Substitutions in a minibinder against an ASCH domain-containing protein

The target is an ASCH domain-containing protein from Verrucomicrobia bacterium SCN 57-15.

Target sequence: MILSFGLAKAPALAKTKTVTRRDWSDKYASQFRPGTIHSAWTAAPYARGKFIGKIEIISIQREALVNLSKSREYAREELRKEGGLWTLPEFLKLFEELRFGHPFRVEFKWL

Starting binder, an 86-residue minibinder: SEVEEFMKAFKNFKKNPKDFKKEKKKELDEAEKDVKKTGSEEHQEYLEQKKEQYEDLESMSLEDFEHDFKSDLREMLLEEKKEKKQ

All structures and binding effects here are computational predictions, not experimental measurements.

1. The binder's Glu52, in helix 3, rests against the target's Phe51 and forms a salt bridge with Lys54. Does E52Q send predicted binding up, down, or leave it flat? Result: Up. Gln52 keeps Phe51, meets Trp41 and hydrogen-bonds to Ser39. A neutral amide probably suits this partly aromatic patch better than a charge. This candidate becomes the baseline.

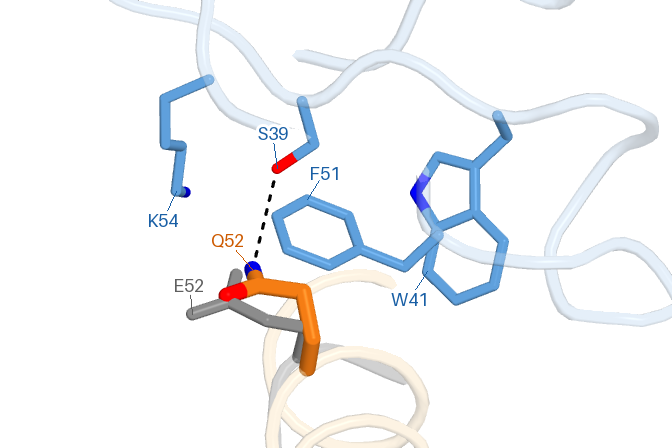
E52Q beside the target's Ser39, Trp41, Phe51 and Lys54, with the old side chain gray, the new one orange and target residues blue. Dashes in these pictures mark polar contacts in a single prediction; the text counts only contacts that most of the models share.

2. In helix 4, Asp68 touches the target's Ile2 and hydrogen-bonds to Ser4. Would D68H tighten or loosen the modelled grip? Result: Tighten it. His68 retains both partners and adds Ala44, while the binder's Glu63 gains a salt bridge with the target's Lys27. The ring plausibly offers more packing surface while still hydrogen-bonding. D68H joins the baseline.

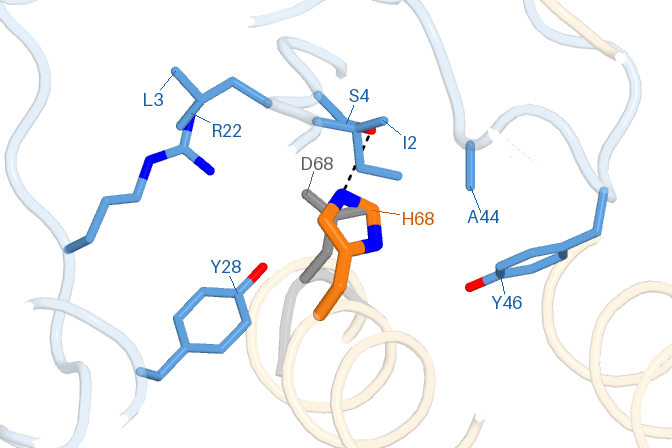
D68H among the target's Ile2, Ser4, Tyr28, Ala44 and Tyr46.

3. Phe20, in helix 2, lies against the target's Tyr46. Is predicted binding impaired by F20L? Result: Yes, severely. Leu20 only grazes Tyr46, and the binder's Phe10 and Phe13 lose it too. These rings seem to form a shared cradle that a smaller side chain cannot complete. The baseline stands.

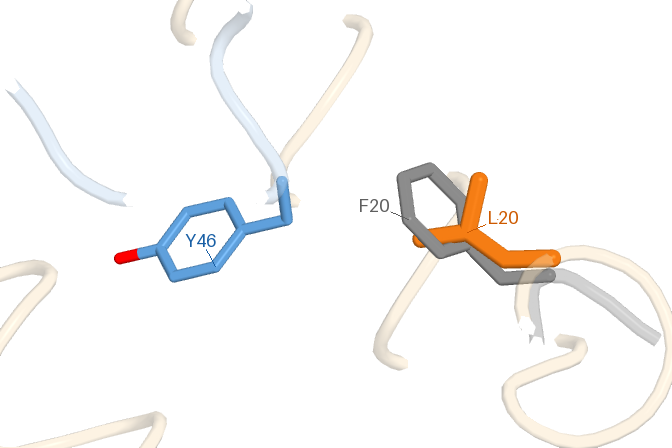
F20L beside the target's Tyr46.

4. Phe10, in helix 1, also meets the target's Tyr46. What is the expected binding outcome of F10Y? Result: Probably much weaker binding. Tyr10 makes no lasting contact with the target, and the binder's Phe6 also loses Tyr46. The added hydroxyl may fit poorly in a snug, nonpolar cluster. Phe10 stays.

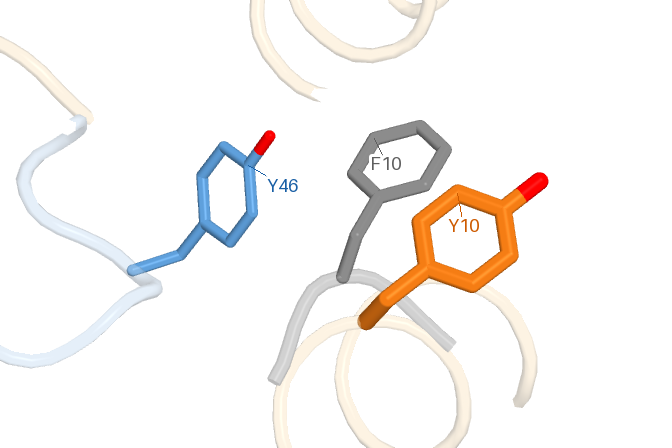
F10Y beside the target's Tyr46.

5. Lys85, near the end of helix 4, has no regular partner on the target. What happens to predicted affinity when K85L is introduced? Result: It holds about steady. Leu85 finds no partner either, so the position appears to lie outside the interface. The baseline is unchanged.

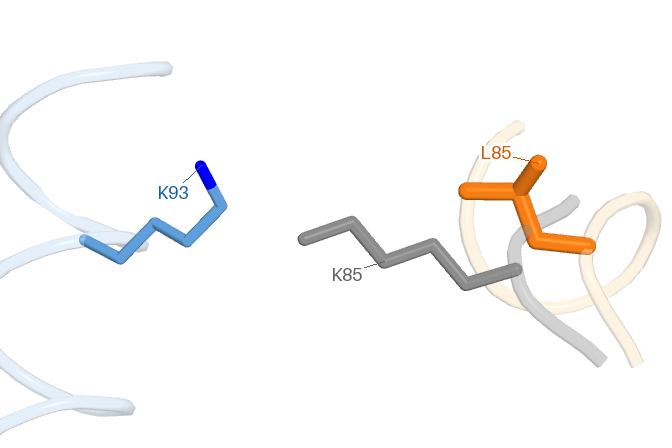
K85L with the target's Lys93.

6. Leu78, in helix 4, nestles against Leu94 and Leu98 on a target helix. In the model, does L78F tighten or loosen the complex? Result: Neither, to any clear degree. Phe78 keeps both leucines and also touches Glu97. Either hydrophobic side chain seems to cover this patch adequately, and Leu78 is retained.

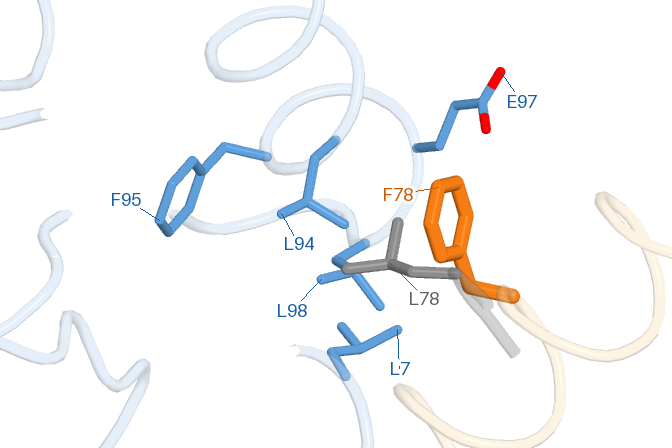
L78F near the target's Leu7, Leu94, Phe95, Glu97 and Leu98.

7. Glu55, in helix 3, makes no consistent contact with the target. Up, down, or flat: how does E55S affect predicted binding? Result: Sharply down. Ser55 makes none either, yet the binder's Phe10 and Phe13 lose the target's Tyr46, and Gln53 loses Trp41. Contacts at position 55 do not explain this, though serine's weaker preference for helices might. The substitution is dropped.

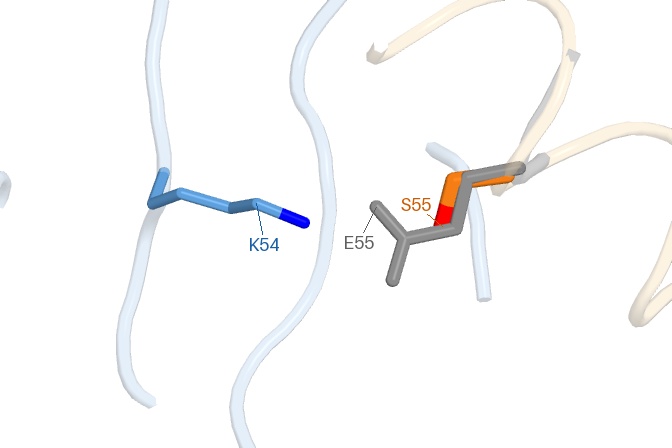
E55S with the target's Lys54.

8. Back in helix 1, Phe10 leans on the target's Tyr46. Would F10I tighten or loosen the predicted grip? Result: Loosen it greatly. Ile10 still reaches Tyr46, but the binder's Phe13 no longer does, and Ala9 leaves the target's Ala47. Together with F10Y, this suggests that the position needs phenylalanine's particular shape, beyond being hydrophobic or aromatic. The baseline stands.

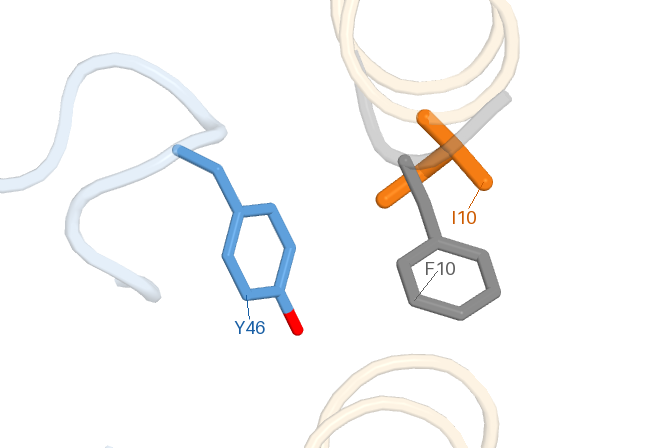
F10I beside the target's Tyr46.

9. Phe65, in helix 4, sits against the target's Ile2 and Tyr46. Is modelled binding impaired by F65R? Result: Yes, heavily. Arg65 gives up that packing, leaving a hydrogen bond from its backbone to Tyr46. A flexible, charged side chain is probably a poor filler for this nonpolar space. Phe65 stays.

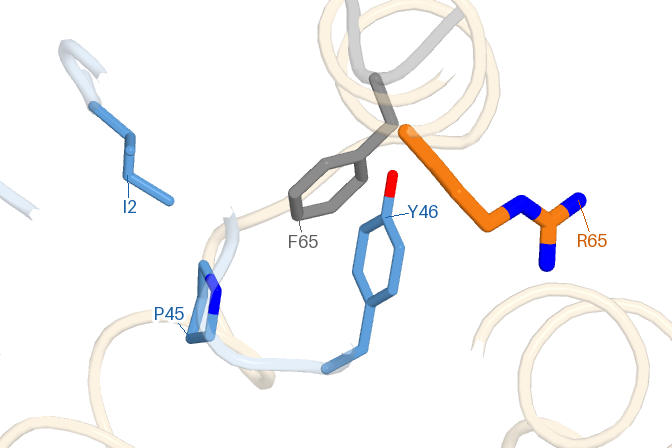
F65R near the target's Ile2, Pro45 and Tyr46.

10. Glu2, at the start of helix 1, has no stable target contact in the baseline. What is the expected binding outcome of E2V? Result: Probably greatly diminished binding. Val2 reaches the target's Ala47, but the binder's Ala9 loses that residue, and Phe10 and Phe13 lose Tyr46. Helix 1 appears to shift, trading its established contacts for poorer ones. The candidate is set aside.

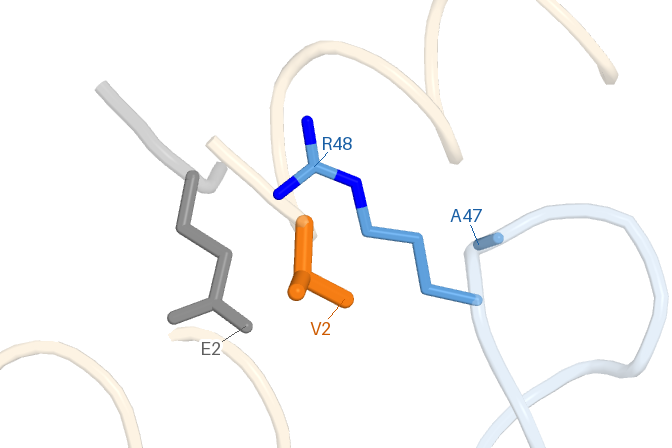
E2V near the target's Ala47 and Arg48, with the old binder laid onto the new pose.

11. Gln49, in helix 3, lies against the target's Phe51 and hydrogen-bonds to its backbone. What happens to computed affinity with Q49L? Result: It falls steeply. Leu49 scarcely brushes Phe51, and its side chain cannot hydrogen-bond. The amide probably pins this part of the helix to the target. Gln49 remains.

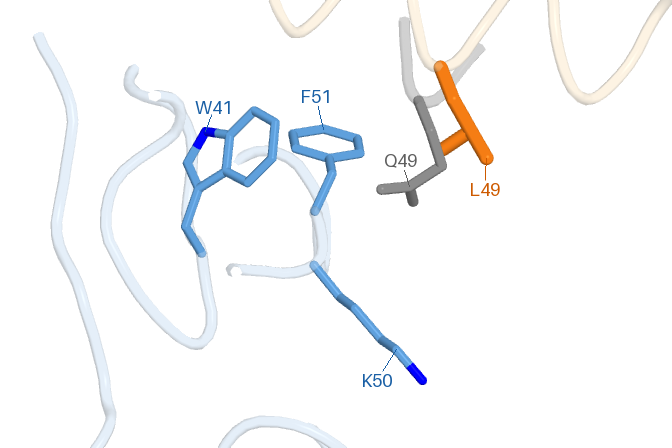
Q49L near the target's Trp41, Lys50 and Phe51.

12. Glu75, in helix 4, touches the target's Leu7. In the model, does E75F tighten or loosen the complex? Result: It tightens the complex. Phe75 keeps Leu7 and extends to Arg22, Leu98 and Phe100. The ring likely fills a largely hydrophobic hollow that a carboxylate suits poorly. E75F is carried into the baseline.

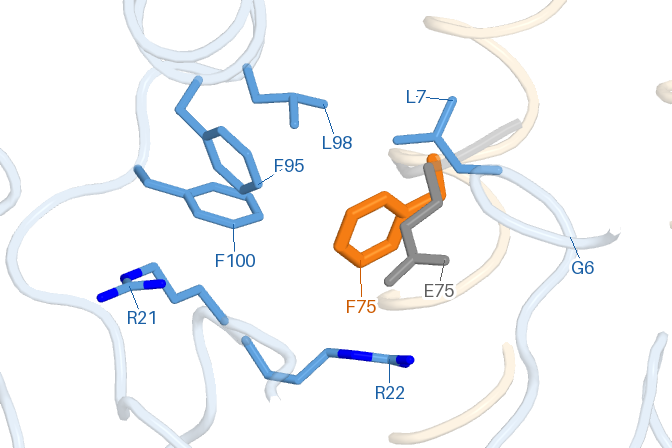
E75F among the target's Leu7, Arg22, Phe95, Leu98 and Phe100.

13. Ala9, in helix 1, meets the target's Ala47. With A9R, is predicted binding up, down, or flat? Result: Essentially flat. Arg9 keeps Ala47 and also lies along Arg48, bringing positive charges close together. Repulsion may cancel the benefit of the added contact. Ala9 is kept.

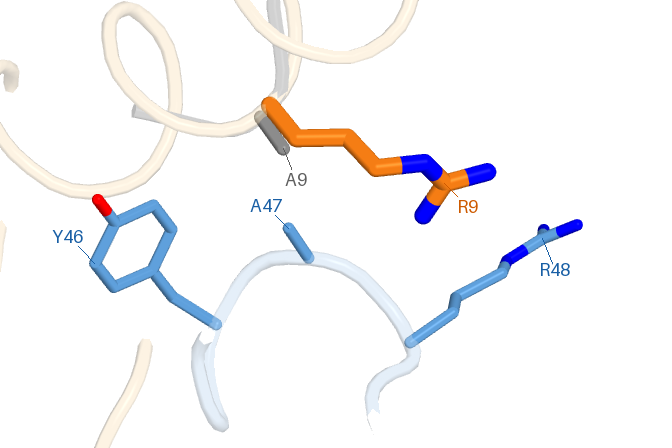
A9R near the target's Tyr46, Ala47 and Arg48.

14. Asp56, in helix 3, fits against the target's Ile2 and Trp41 and hydrogen-bonds to Ser39 and Trp41. Would D56Y tighten or loosen the modelled grip? Result: Loosen it drastically. The candidate cannot be placed reliably on the target, so its contacts are unknown. A bulky ring may crowd the site and disrupt the hydrogen bonds. The baseline stands.

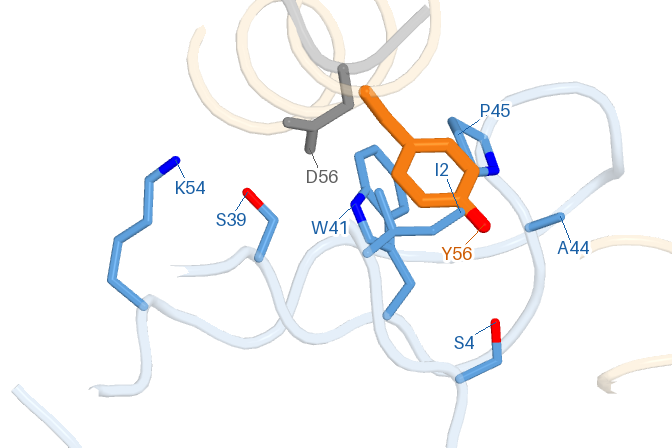
D56Y laid onto the earlier design's pose, near the target's Ile2, Ser39, Trp41 and Pro45.

15. Asp64, in helix 4, touches the target's Met1 and Tyr28 and hydrogen-bonds to Gln31. Is predicted binding impaired by D64N? Result: No, it is roughly preserved. Asn64 reproduces these contacts, suggesting that size and hydrogen bonding matter here more than charge. With no clear gain, Asp64 stays.

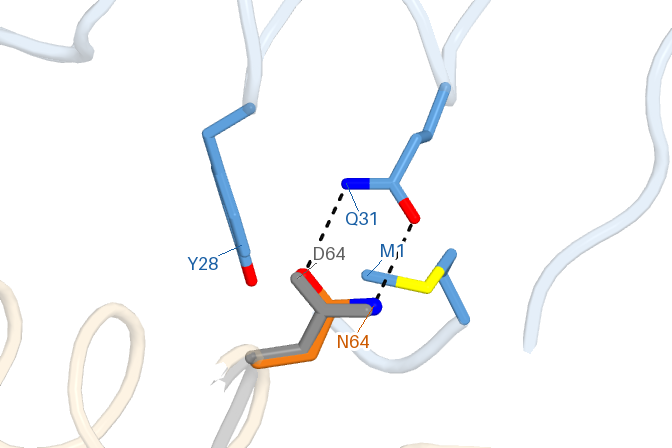
D64N beside the target's Met1, Tyr28 and Gln31.

16. Arg74, in helix 4, forms a salt bridge with the target's Asp23, rests on Phe100 and hydrogen-bonds to the backbone of Leu98. What is the expected binding outcome of R74E? Result: Probably little change. Glu74 loses these interactions and puts a negative charge near Asp23, while the binder's His67 gains a hydrogen bond to the target's Ser25. The contacts do not readily explain this tolerance. Arg74 is retained.

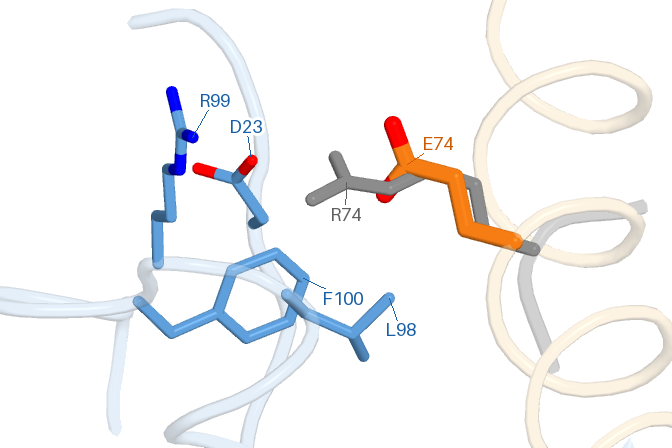
R74E near the target's Asp23, Leu98, Arg99 and Phe100.

The best design overall is E52Q+D68H+E75F. It has a confidently modelled interface and is predicted to bind far better than the starting binder.

Final sequence: SEVEEFMKAFKNFKKNPKDFKKEKKKELDEAEKDVKKTGSEEHQEYLEQKKQQYEDLESMSLEDFEHHFKSDLRFMLLEEKKEKKQ

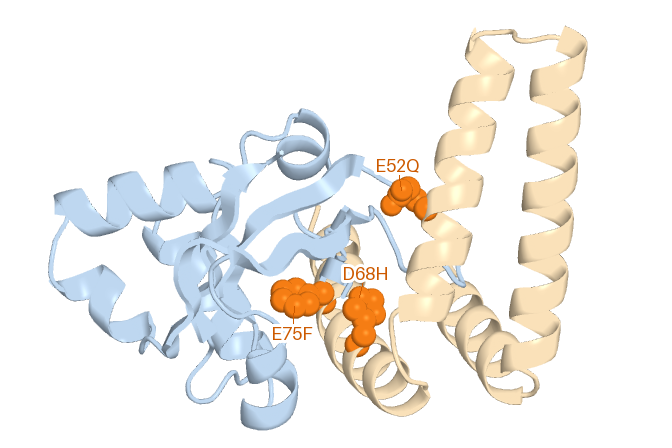
The whole final complex, with the target pale blue, the binder pale orange and the side chains changed by E52Q+D68H+E75F as orange spheres.

What, then, does this target want? The predictions favor a nonpolar, aromatic cradle around its Tyr46, with phenylalanine at binder positions 10, 20 and 65. The binder's Phe6 and Phe13 also line that cradle, although neither is tested. Along the target's Ser39, Trp41 and Phe51, they favor polar side chains that both pack and hydrogen-bond: glutamine at binder positions 49 and 52, and compact aspartate at 56. In helix 4, they favor histidine at 68, facing the target's Ile2 and Ser4, and phenylalanine at 75, facing its Leu7, Leu98 and Phe100.

The models leave more freedom elsewhere in the binder, accepting leucine or phenylalanine at 78, aspartate or asparagine at 64, and the substitutions tried at 9, 74 and 85. They argue against reshaping the Tyr46 cradle or putting charge into it, removing the hydrogen bond at 49, and adding bulk at 56. They also favor keeping the binder's Glu2 and Glu55, since even a residue with no lasting target contact may help hold the interface in place.